The target is a ferredoxin from Pseudomonadaceae: MATERVEVILDTQKCQGYGLCLGADDVFELDAAANIAHLKQRFVDIARKGEFEQLVRDCPAAAISLRVVQE

The starting antibody Fv, with its heavy (H:) and light (L:) chains each numbered sequentially: VH: QVQLQESGPGLVKPSETLSLTCTVSGFSIYNGVWHWVRQAPGKGLEWLGVIGFNGRAWYNTPFTSRLTISVDTSKNQFSLKLSSVTAADTAVYYCARFRHAALLHWGQGTLVTVSS VL: EIVLTQSPDFQSVTPKEKVTITCRASQSVSYLLHWYQQKPDQSPKLLIKHASTLESGIPSRFSGSGSGTDFTLTINSLEAEDAATYYCQQYDTFLSTFGQGTKLEIK

Nothing here is measured: every structure and every effect on binding comes from a computational prediction.

## Round 1: L:Leu32 and L:Asp92

What happens with tryptophan in place of L:Leu32 in CDR-L1 and serine in place of L:Asp92 in CDR-L3?

Prediction: The calculation favors the pair, and this becomes the parent sequence. Leucine rests against target Gln54, whereas tryptophan lies against target Arg57. Serine trades the salt bridge to that arginine for a backbone hydrogen bond, and L:Tyr31 loses its bond to target Gly50. Aromatic packing against arginine may outweigh these losses, though neither edit is tested alone.

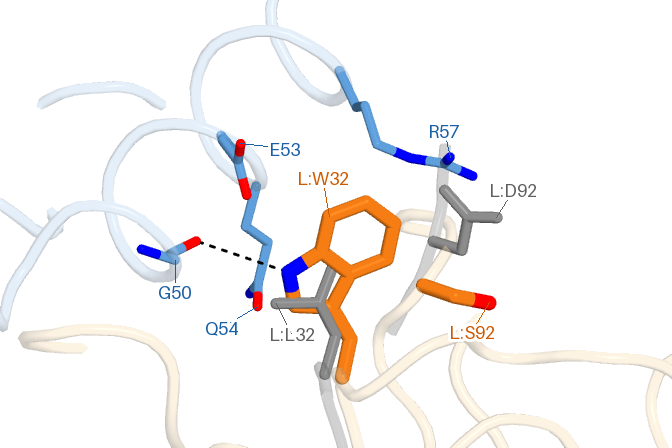
Tryptophan in place of L:Leu32 and serine in place of L:Asp92, with old side chains gray, new ones orange, and target residues, including Gln54 and Arg57, blue. Only one of the repeated predictions is pictured each time, with dashes for its possible hydrogen bonds; some don't hold up in repeat predictions, and the text doesn't count them.

## Round 2: H:His100

Does phenylalanine in place of H:His100, in CDR-H3, make a difference?

Prediction: Computed binding is essentially unchanged, so the parent sequence stays. Hydrogen bonds to target Arg48 and Glu51 disappear, but the new ring still touches Glu51 and the backbone still bonds to target Gly23. H:Phe27 also gains contact with target Asp25. Histidine's side-chain bonds appear dispensable here.

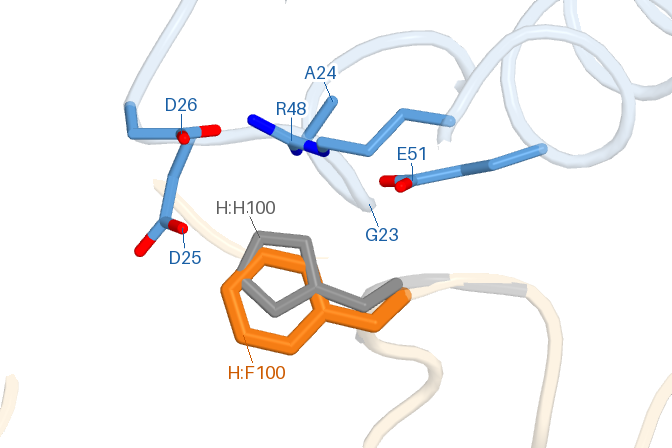
Phenylalanine in place of H:His100, near target Gly23, Arg48 and Glu51.

## Round 3: H:Arg97 and L:Tyr91

What about asparagine in place of H:Arg97 in CDR-H3 and threonine in place of L:Tyr91 in CDR-L3?

Prediction: These edits are strongly disfavored by the calculation, which finds no reliable binding arrangement. In the parent sequence, the arginine forms a salt bridge with target Asp25 and the tyrosine leans on target Gln54. Shorter side chains may fail to reach these partners.

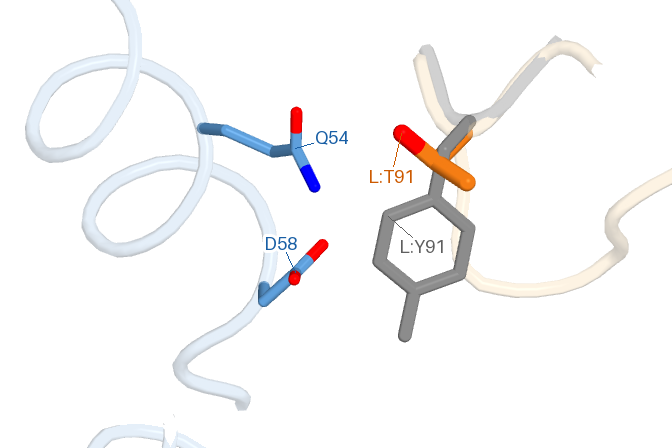
Threonine in place of L:Tyr91, overlaid on the parent pose beside target Gln54 and Asp58.

## Round 4: H:Gly32

How does arginine in place of H:Gly32 fare in CDR-H1?

Prediction: It is predicted to be tolerated, with no clear gain, and is not kept. Glycine only grazes target Leu22, while arginine makes a salt bridge to target Asp25. Neighboring H:Asn31 gains contacts too, but H:Tyr30 and H:Asn54 lose some, perhaps cancelling the benefit.

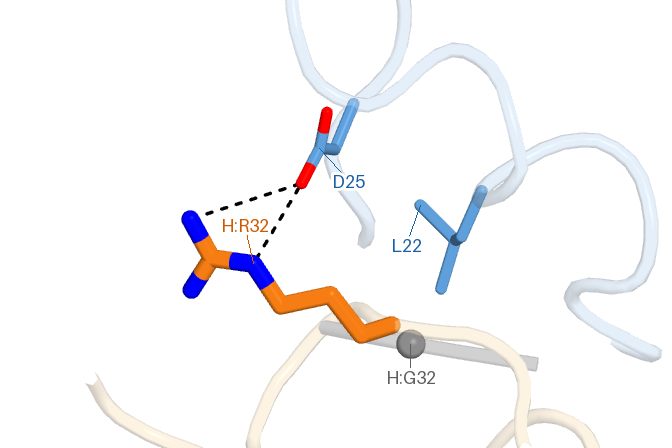
Arginine in place of H:Gly32, with target Leu22 and Asp25.

## Round 5: H:Gly52, H:Phe98 and L:Tyr91

What follows from valine in place of H:Gly52, glutamate in place of H:Phe98 and serine in place of L:Tyr91?

Prediction: Modelled binding is sharply reduced, and no dependable complex emerges. The glycine, in CDR-H2, brushes target Tyr18 and Leu20, while the two rings cover target Gly23 and Gln54. Losing that aromatic surface is a plausible cause, but the three effects cannot be separated.

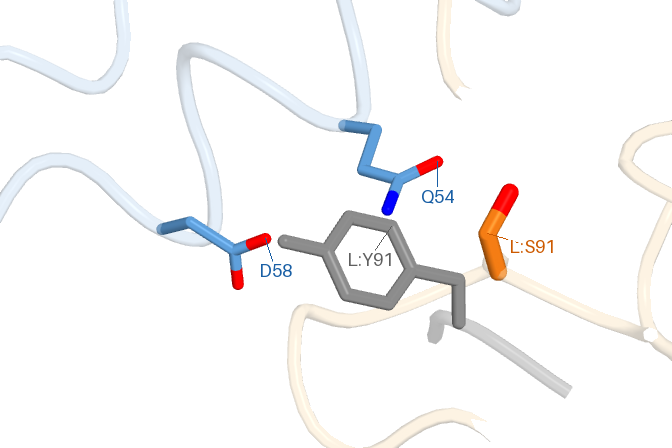
Serine in place of L:Tyr91, with target Gln54 and Asp58.

## Round 6: H:Gly32, H:Val33 and L:Tyr31

How do CDR-H1 and CDR-L1 take serine in place of H:Gly32, asparagine in place of H:Val33 and asparagine in place of L:Tyr31?

Prediction: The combination is computed to be very unfavorable. Valine sits against target Leu20 and Leu22; its replacement bonds to the Leu20 backbone but gives up Leu22. L:Asn31 loses tyrosine's contacts with target Gly50 and Glu53, the serine adds little, and H:Phe98 leaves target Gly23. New hydrogen bonds apparently cannot repay the lost packing.

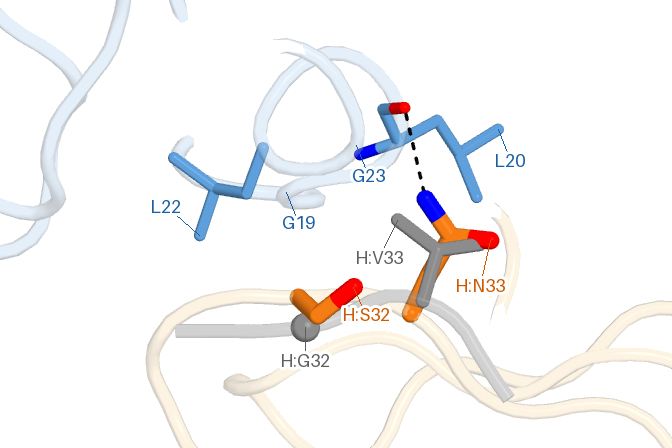
Asparagine in place of H:Val33 and serine in place of H:Gly32, near target Leu20 and Leu22.

## Round 7: H:Phe27, H:Val33 and L:His50

What comes of tyrosine in place of H:Phe27, tryptophan in place of H:Val33 and phenylalanine in place of L:His50?

Prediction: Together they are predicted to be severely damaging, leaving the antibody's placement uncertain. Tryptophan may crowd target Leu20 and Leu22, and phenylalanine in CDR-L2 cannot reproduce histidine's hydrogen bond to target Gln54. H:Phe27, which only skims target Asp25, has little contact to lose.

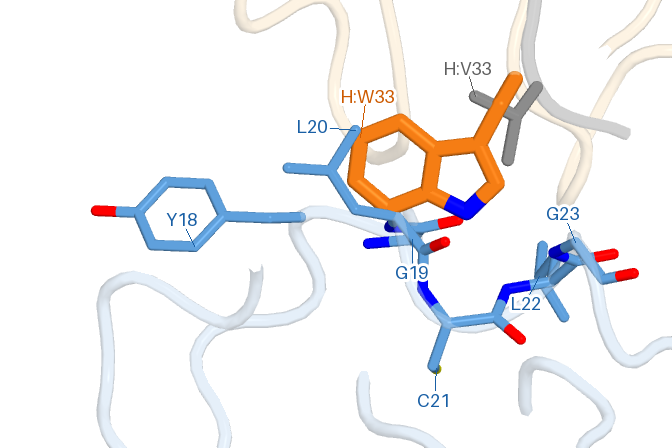
Tryptophan in place of H:Val33, superimposed on the parent pose near target Leu20 and Leu22.

## Round 8: H:Val33 and L:Trp32

And threonine in place of H:Val33, with alanine in place of L:Trp32?

Prediction: The calculation heavily disfavors this pair and yields no trustworthy pose. Threonine has valine's shape but would bring a hydroxyl to the target's two leucines, while alanine removes the ring lying against target Arg57. Either could be responsible.

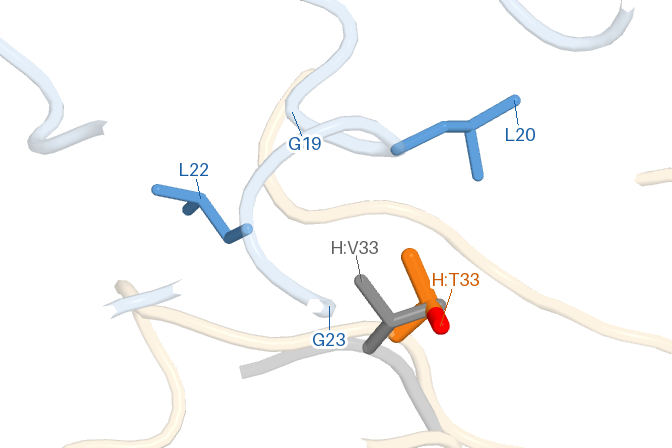
Threonine in place of H:Val33, drawn on the parent pose with target Leu20 and Leu22.

## Round 9: H:Ala101

What does glutamine in place of H:Ala101 do in CDR-H3?

Prediction: Expected binding is greatly reduced. Alanine already contacts target Glu51 and Gln54, and glutamine reaches target Leu55 as well. However, H:Phe98 loses its packing with target Gly23, and L:His50 with target Gly50. The longer side chain may wedge the surfaces apart.

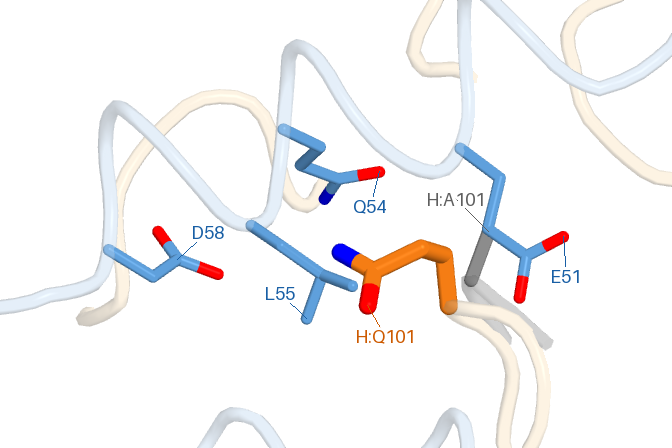
Glutamine in place of H:Ala101, among target Glu51, Gln54 and Leu55.

## Round 10: H:Phe53 and H:Asn54

How does CDR-H2 respond to asparagine in place of H:Phe53 and arginine in place of H:Asn54?

Prediction: The result is computed to be highly unfavorable, with no settled pose. The original pair hydrogen-bonds to the target backbone at Gln16 and Tyr18, and phenylalanine touches target Leu30. Removing the ring while adding a long, charged neighbor may spoil this close fit.

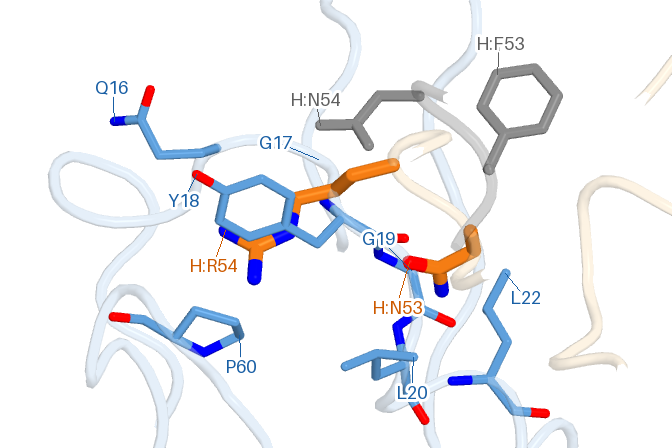
Asparagine in place of H:Phe53 and arginine in place of H:Asn54, overlaid on the parent pose by target Gln16, Gly17 and Tyr18.

## Round 11: H:Val33

What is the effect of tyrosine in place of H:Val33 alone?

Prediction: This single edit is predicted to be very damaging, and the complex cannot be modelled confidently. The space beside target Leu20 and Leu22 probably cannot take a large ring. Together with the asparagine, tryptophan and threonine variants, this suggests a need for something both compact and nonpolar.

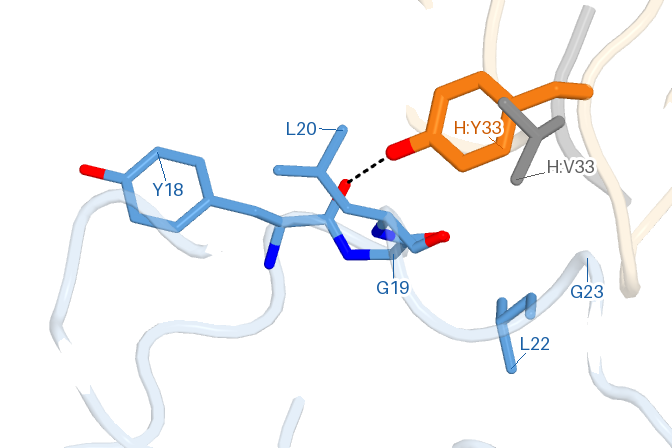
Tyrosine in place of H:Val33, with target Leu20 and Leu22.

## Round 12: H:Trp58

Where does leucine in place of H:Trp58, in CDR-H2, lead?

Prediction: Modelled binding is improved, and the edit joins the parent sequence. Tryptophan spans target Tyr18, Leu20 and Pro60, while leucine keeps only Tyr18. Yet H:Val50 now meets Leu20, and L:Phe94 gains a backbone hydrogen bond to target Asp58. Less bulk may let these neighbors settle closer.

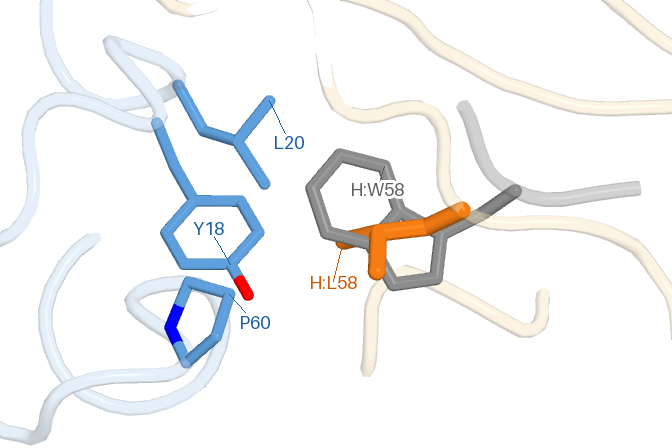
Leucine in place of H:Trp58, with target Tyr18, Leu20 and Pro60.

## Round 13: H:His100 and L:Tyr91

What about tyrosine in place of H:His100 plus glutamate in place of L:Tyr91?

Prediction: The pair is disfavored by the calculation. H:Tyr100 keeps the backbone bond to target Gly23 but loses target Glu51. L:Glu91 exchanges packing against target Gln54 for a hydrogen bond and sits near target Asp58, where like charges probably repel. H:Phe53 also loses its backbone bond to target Tyr18.

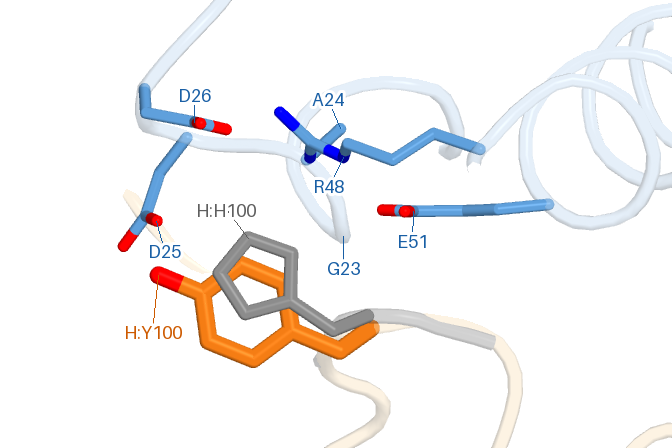
Tyrosine in place of H:His100, near target Gly23, Arg48 and Glu51.

## Round 14: H:Phe53 and L:Ser92

How do valine in place of H:Phe53 and aspartate in place of L:Ser92 compare with the parent sequence?

Prediction: Computed binding is reduced. Aspartate restores the salt bridge to target Arg57, but valine packs only against target Leu30, where phenylalanine also reaches Gly17, Gly19, Leu22, Asn35 and Ile36. Backbone bonds from H:Asn54 and L:Phe94 vanish too. These losses seem to outweigh the recovered charge pair.

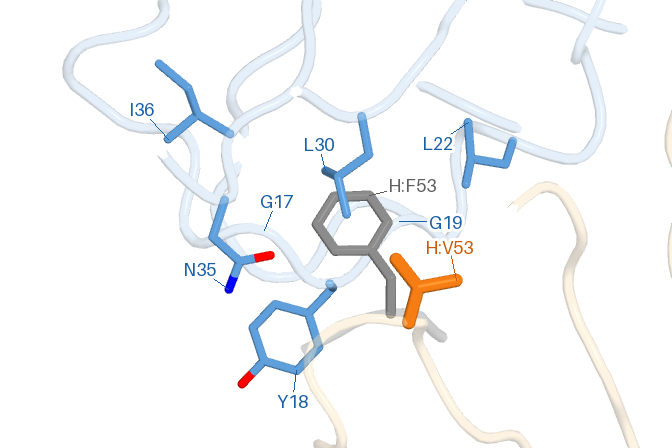
Valine in place of H:Phe53, with target Leu22, Leu30, Asn35 and Ile36.

## Round 15: H:Asn31, H:Gly52 and L:Phe94

What happens with lysine in place of H:Asn31, valine in place of H:Gly52 and arginine in place of L:Phe94?

Prediction: The set is predicted to be advantageous and is carried forward. In CDR-L3, arginine lies along target Leu20, Asp58 and Pro60 and bonds to the Asp58 backbone. Valine adds packing against target Gly19, while lysine, like the asparagine before it, hardly engages. CDR-H2 rearranges its hydrogen bonds, losing some but linking H:Asn54 to target Asn35 and H:Arg56 to target Gln16. Added packing may explain the gain, and the valine, also present in round 5, is evidently acceptable in this setting.

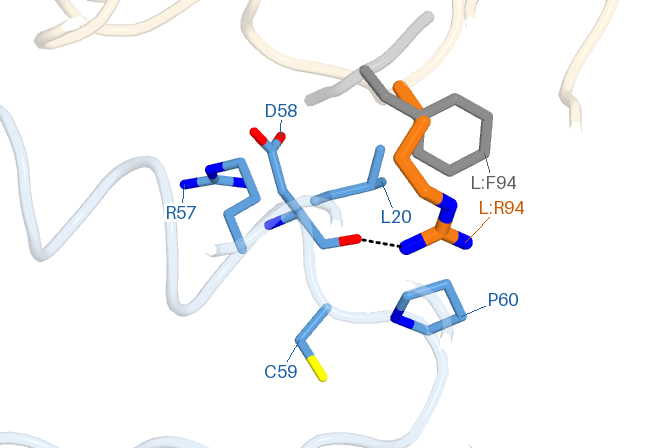
Arginine in place of L:Phe94, with target Leu20, Asp58 and Pro60.

## Round 16: H:Lys31 and H:Arg56

What follows from asparagine in place of H:Lys31 and tryptophan in place of H:Arg56?

Prediction: The calculation strongly disfavors them, and the parent sequence stands. Either residue at H:31 only brushes target Leu22 and Asp25, so suspicion falls on the tryptophan in CDR-H2. It touches target Tyr18 and Leu20 but forfeits arginine's hydrogen bond to the target Gln16 backbone.

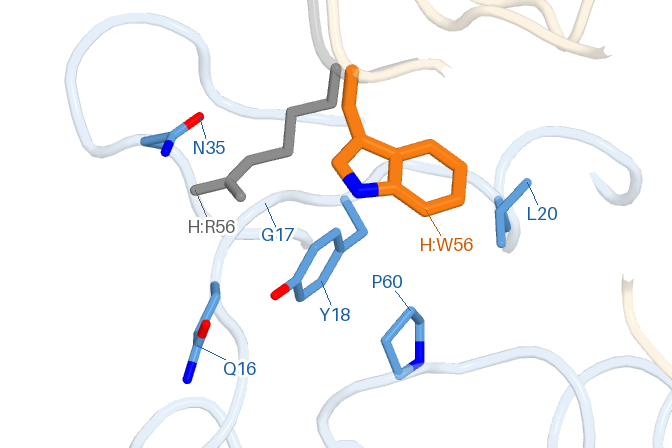
Tryptophan in place of H:Arg56, near target Gln16, Tyr18 and Leu20.

## What the predictions favor

The best design combines the edits of rounds 1, 12 and 15, and its predicted binding is greatly improved over the start: VH: QVQLQESGPGLVKPSETLSLTCTVSGFSIYKGVWHWVRQAPGKGLEWLGVIVFNGRALYNTPFTSRLTISVDTSKNQFSLKLSSVTAADTAVYYCARFRHAALLHWGQGTLVTVSS VL: EIVLTQSPDFQSVTPKEKVTITCRASQSVSYWLHWYQQKPDQSPKLLIKHASTLESGIPSRFSGSGSGTDFTLTINSLEAEDAATYYCQQYSTRLSTFGQGTKLEIK

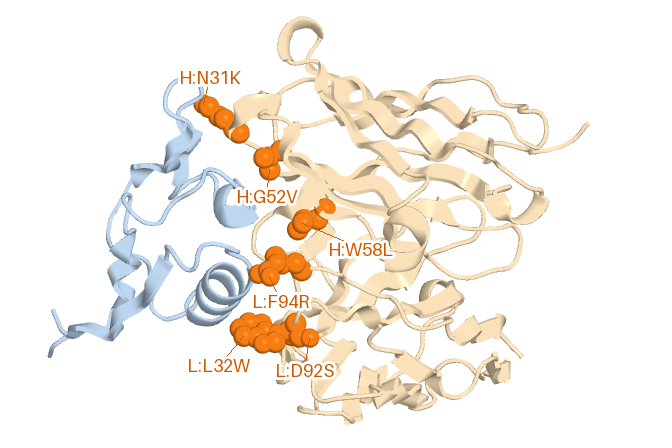
The whole final complex, with the target pale blue, the binder pale orange, and side chains that differ from the start as orange spheres.

Around the target loop from Gln16 to Gly19 and the nearby leucines, the predictions favor compact nonpolar residues at H:33, H:52 and H:58, a phenyl ring at H:53, and hydrogen-bond donors at H:54 and H:56. Target Asp25 pairs with H:Arg97 and H:Arg99, and a further arginine brings no net gain. Near target Gly23 and Glu51, the preferred arrangement is H:Phe98, histidine or phenylalanine at H:100, and a small H:Ala101.

Along the target helix from Gly50 to Asp58, the calculations favor rings at L:31, L:32, L:50 and L:91, with L:Arg94 reaching the helix end. Many of these preferences rest on combined edits, so they are less certain than those at H:33, H:58 and H:101.

The predictions argue against bulky or polar residues at H:33, a long side chain at H:101, tryptophan at H:56, negative charge near target Asp58, and trading the light chain's helix-facing rings for small side chains.